The target is a D,D-heptose 1,7-bisphosphate phosphatase from the Alteromonas/Salinimonas group: MKKALFLDRDGVINIDKGYVSRVSDFIFVEGIFKVIQRFCDKGMFPVIVTNQSGIGRGMYSEQEFAALSTWMQKQFQAHHLPTIPVYFCPHHPVEGKGQYKKLCNCRKPHAGMLLQAAADHNIDLTQSSLIGDSWRDIEAGENAGLKQLFYVSTNPLPATAIFNSNIKQVATVKEILSLPGCEV

The starting binder was this nanobody: QVQLQESGGGLVQAGGSLRLSCAASGRTSSGGVSGWFRQAPGKEREFVAAITWSGRRTYDADSVKGRFAISRDNAKNTVYLQMNSLKPEDTAVYYCAASVLGTRPGQAENYQYWGQGTQVTVSS

Residues are numbered sequentially along each chain, with no antibody scheme. Every structure and binding effect here was computed, so however reasonable they look, none is a measurement.

The site centered on the target's V86–F88 strand. The binder's CDR3 lay along it and reached the neighboring helix, from E62 to Q73. CDR2 met a second patch around the target's D120, while CDR1 touched Q77.

## Round 1: R57Y

R57Y in CDR2 was predicted to impair binding severely. The arginine had formed a salt bridge with the target's D120, and the variant had no reliable pose. A rigid, neutral ring may suit this acidic patch poorly.

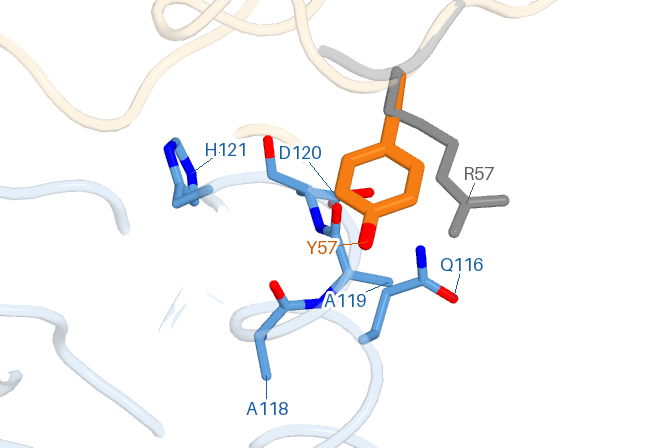
R57Y, overlaid on the earlier pose near the target's Q116 and D120, with the old side chain gray, the new one orange and target residues blue. The close-ups each come from a single predicted structure, whose polar contacts are dashed; the text counts only contacts that most of the models share.

## Round 2: R56V, V100Q, Q112L

With R56V in CDR2 and V100Q and Q112L in CDR3, the modelled interaction got far weaker. On the target, R56 had rested against N122, V100 against S69 and Q73, and Q112 against A66 and T70. No dependable pose emerged, and the three effects could not be separated.

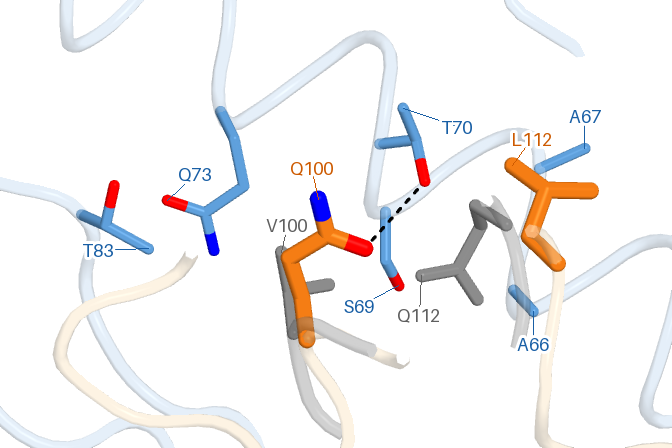
V100Q and Q112L beside the target's A66, S69, T70 and Q73.

## Round 3: P105V

P105V in CDR3 was computed to be favorable and became the baseline. Neither residue made steady target contact, but the adjacent R104 gained packing against the target's F88 and P90, while binder T52 lost a hydrogen bond. Removing proline's backbone constraint may have let the loop settle closer.

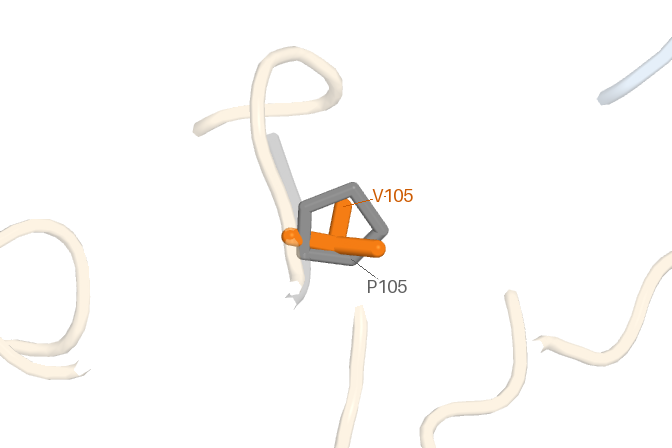
P105V, with no target residue near enough to draw.

## Round 4: G31T, T52L, Q112D

Combining G31T in CDR1, T52L in CDR2 and Q112D gave what was expected to be a much weaker binder. G31 had grazed the target's P85 and H121, T52 had packed against D120, and Q112 against A66, A67 and T70. Crowding beside D120 is one possibility, but without a trustworthy pose the cause stayed open.

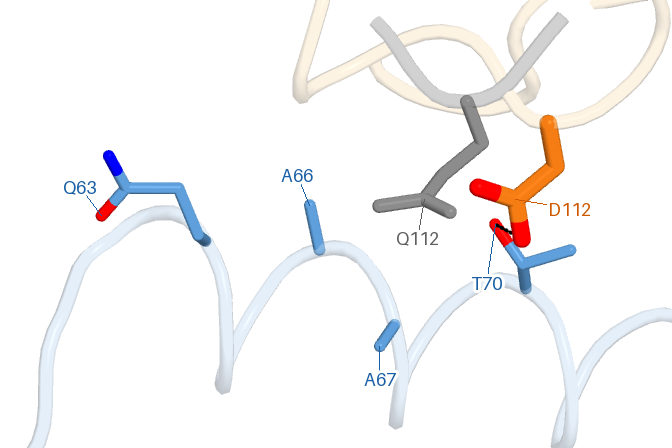
Q112D near the target's A66, A67 and T70.

## Round 5: V100L, G102I

The CDR3 pair V100L and G102I was predicted to bind far worse, with no convincing pose. Both original residues had made backbone hydrogen bonds with the target's V86. Such pairing requires close approach, which larger side chains could obstruct.

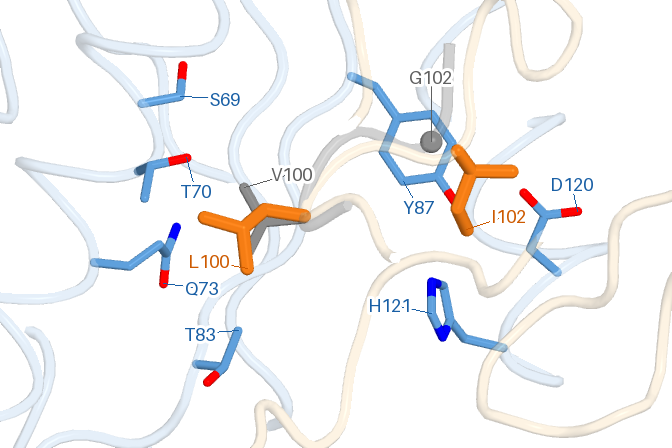
V100L and G102I, overlaid on the earlier pose near the target's Q73, T83 and Y87.

## Round 6: G32Y, R57Y

G32Y in CDR1, together with R57Y, was computed to be strongly unfavorable. G32 had no steady contact, whereas R57 again held its salt bridge to the target's D120. The variant could not be placed reliably, echoing R57Y alone, so this said little about G32Y.

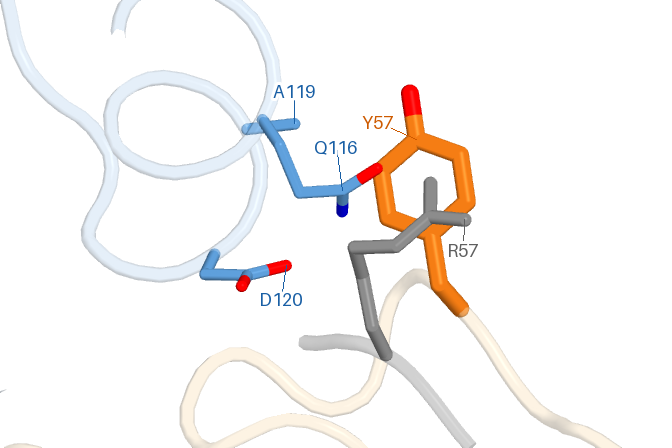
R57Y beside the target's Q116, A119 and D120.

## Round 7: G32M, Q107R

G32M and the CDR3 substitution Q107R were predicted to improve binding, and both were kept. M32 reached the target's T83, which glycine had not. R107 turned a glancing contact with the target's E62 into a salt bridge, and binder E109 no longer sat close to that like charge. Both added packing and better charge matching may have helped.

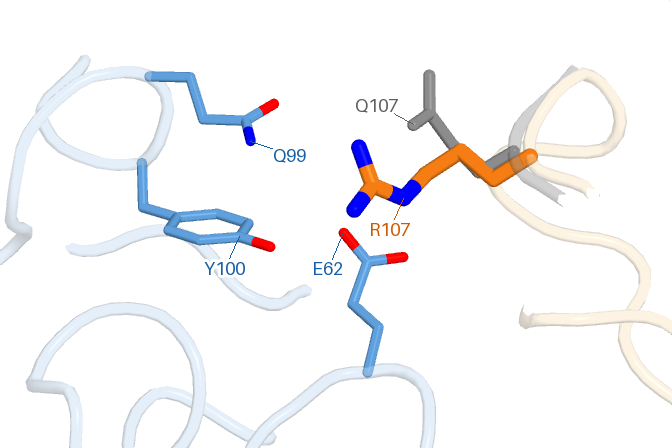
Q107R near the target's E62, Q99 and Y100.

## Round 8: R27K, G102S, T103L

The modelled interaction got weaker with R27K in CDR1 plus G102S and T103L in CDR3. K27 still touched the target's Q77, and S102 kept the backbone bond to V86. Both new CDR3 side chains packed against the target's Y87, but leucine lacked threonine's hydrogen bond to the F88 backbone. That bond may have been worth more than the extra packing.

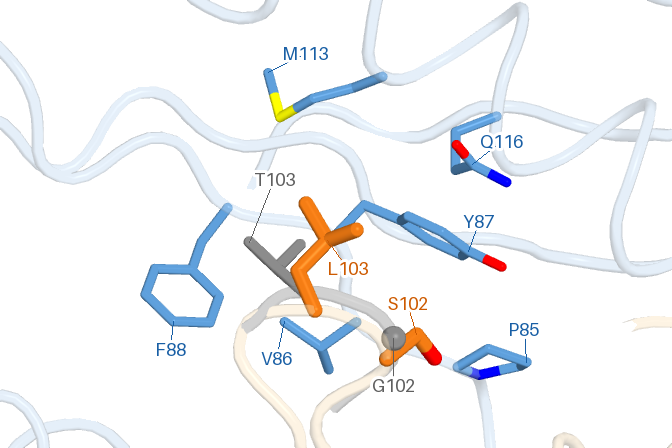
T103L and G102S along the target's V86, Y87 and F88.

## Round 9: L101S, G102K, Y113L

L101S, G102K and Y113L, all in CDR3, were predicted to impair binding greatly. L101 had nestled among the target's F65, A66, V86 and F88, G102 had paired with V86, and Y113 had only brushed T70. No credible pose remained. Serine would leave that hydrophobic pocket underfilled, and lysine might crowd the strand.

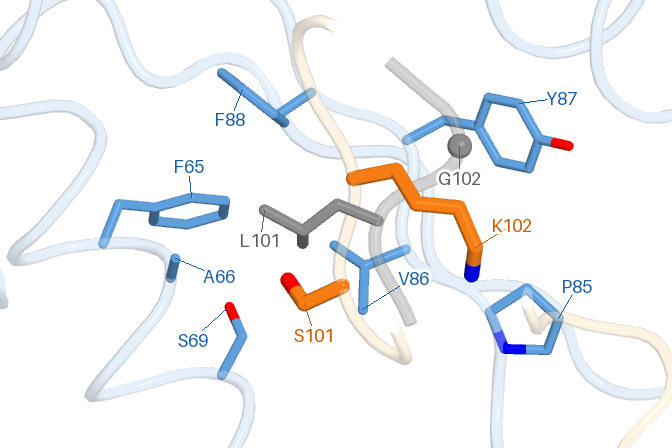
L101S and G102K, overlaid on the earlier pose near the target's F65, V86 and F88.

## Round 10: T52S

T52S was expected to make a stronger binder and joined the baseline. Serine kept the packing against the target's D120 but lacked threonine's hydrogen bond to its backbone. Meanwhile, binder S54 gained a backbone-to-backbone bond with D120, suggesting that one methyl group fewer let CDR2 sit more snugly.

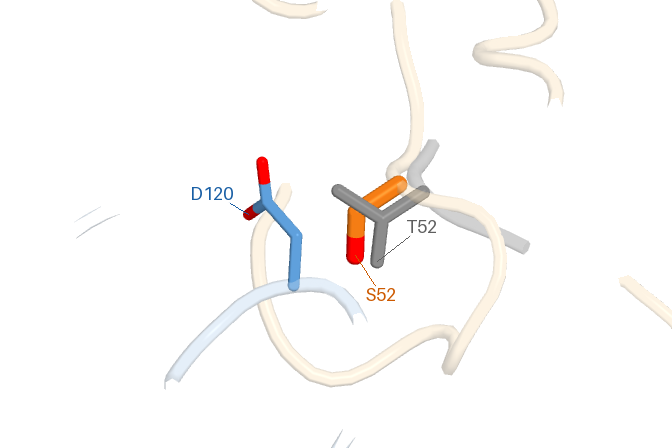
T52S beside the target's D120.

## Round 11: R56V, R104P

The variant carrying R56V and, in CDR3, R104P was predicted to bind much worse. V56 lost the hydrogen bond to the target's N122. P104 gave up all of arginine's contacts: a salt bridge with E62, a hydrogen bond to Q99, and packing against F88 and P90. Binder T103 also let go of F88. Although R57 regained its D120 salt bridge, the CDR3 losses probably outweighed it.

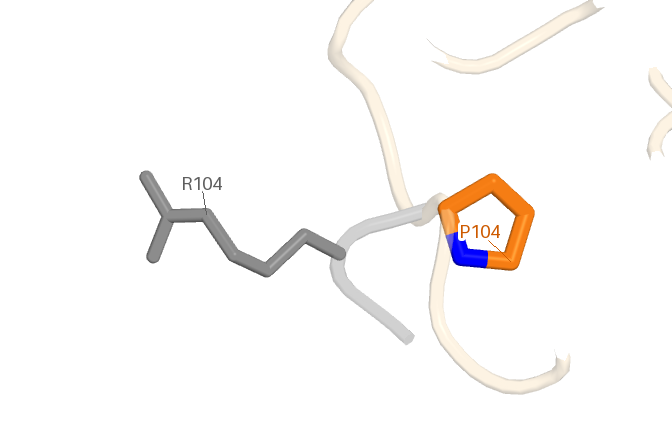
R104P, with the old binder overlaid on the new pose and no target residue near enough to draw.

## Round 12: R27S, R57K

R27S with R57K left predicted binding about the same, so the baseline stood. Position 27 only skimmed the target's Q77 before and after. K57 traded a hydrogen bond to Q116 and packing against A119 for light contacts. A flexible, positive side chain seemed sufficient there, even without a salt bridge.

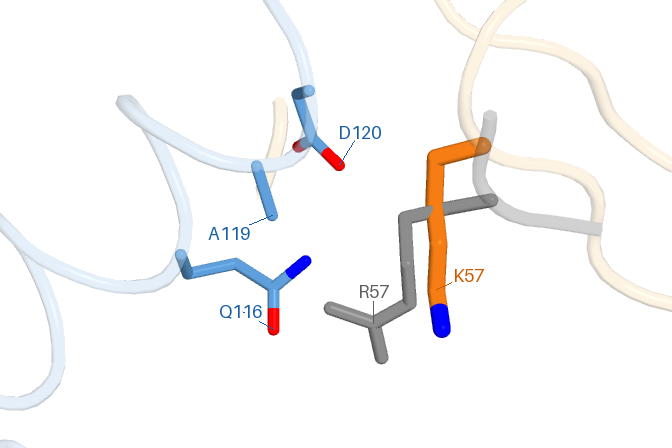
R57K near the target's Q116, A119 and D120.

## Round 13: W53K

W53K in CDR2 was computed to be unfavorable. Tryptophan had only grazed the target's K2, D120 and H121, and lysine grazed just D120. Yet binder M32 lost contact with T83, and L101 with F65, hinting that the ring helped support the other loops.

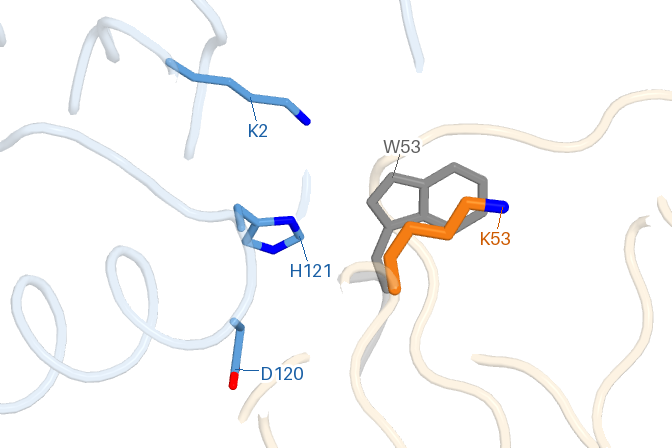
W53K near the target's K2, D120 and H121.

## Round 14: S29D, S54N

With S29D in CDR1 and S54N in CDR2, the modelled interaction got stronger, and both were carried forward. Position 29 made no steady contact either way. N54 kept serine's bonds to the target's A119 and D120 backbone, and added packing against D120 and a hydrogen bond to N122, plausibly through its longer amide.

Elsewhere, binder R27 engaged the target's L81 backbone and P82, W53 settled against H121, and Y59 lost its bond to Q116. An indirect contribution from D29 remained possible.

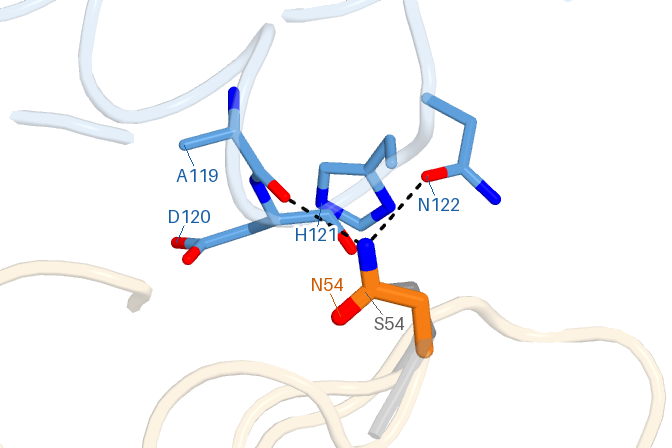
S54N among the target's A119, D120, H121 and N122.

## Round 15: R27L, N54T

R27L with N54T was expected to give a weaker binder. L27 lost the target's L81 and P82 and only brushed Q77. T54 kept a bond to the D120 backbone but lost those to A119 and N122. New packing by binder R56 and R57 apparently could not replace these polar contacts.

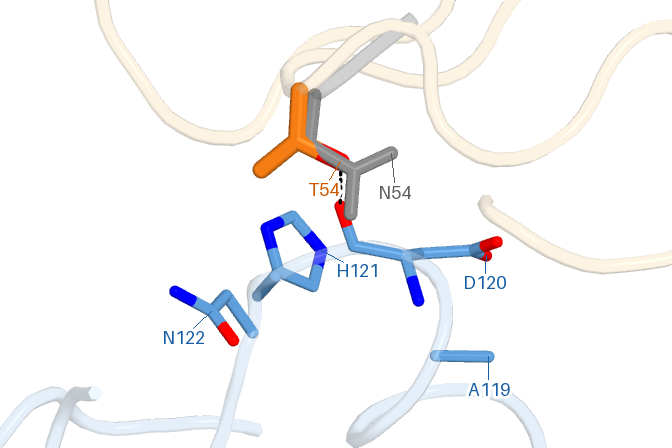
N54T beside the target's A119, D120 and N122.

## Round 16: S30G, L101F, N110L

S30G in CDR1, with L101F and N110L in CDR3, was predicted to improve binding, and all three were kept. G30 made only faint contact with the target's T83 and P85. F101 retained leucine's pocket contacts and also reached S69. L110 exchanged a hydrogen bond to the target's E62 for packing against E62 and F88. Fuller hydrophobic coverage is a likely explanation, though no substitution was tested alone.

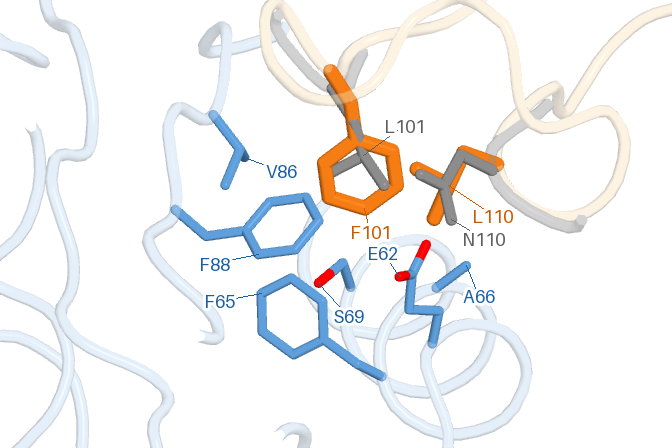
L101F and N110L against the target's E62, F65, S69, V86 and F88.

## What the predictions favor

The best design came from round 16 and carried S29D, S30G, G32M, T52S, S54N, L101F, P105V, Q107R and N110L. It had a confidently modelled interface and was predicted to bind far better than the start: QVQLQESGGGLVQAGGSLRLSCAASGRTDGGMVSGWFRQAPGKEREFVAAISWNGRRTYDADSVKGRFAISRDNAKNTVYLQMNSLKPEDTAVYYCAASVFGTRVGRAELYQYWGQGTQVTVSS

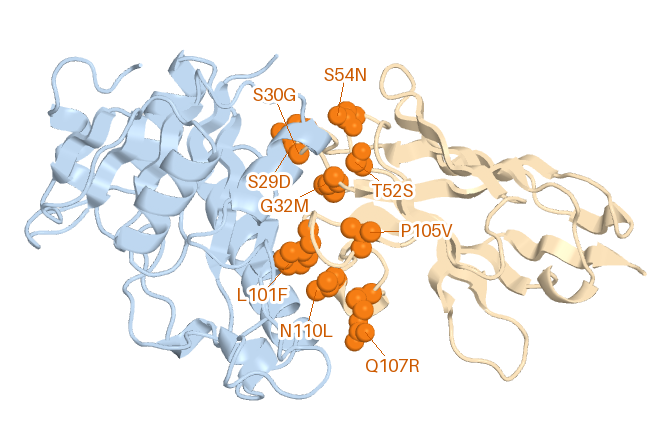
The final complex, with the target pale blue, the binder pale orange and the changed side chains as orange spheres.

Along the target's V86–F88 strand, the predictions favor a close-fitting CDR3, with V100 and G102 pairing through their backbones and T103 supplying a hydroxyl. They favor a large hydrophobic residue at binder position 101, another at 110, and arginines at 104 and 107 facing the target's E62.

Around the target's D120, the preferred CDR2 has a small serine at 52, tryptophan at 53, asparagine at 54 and a flexible positive residue at 57. In CDR1, M32 and R27 add contacts at the edge.

The clearest things to avoid are tyrosine at binder position 57 and lysine at 53, each unfavorable alone in the models. Enlarging 100 or 102, shrinking 101, or putting proline at 104 also looks risky, although those substitutions were only tried in combinations.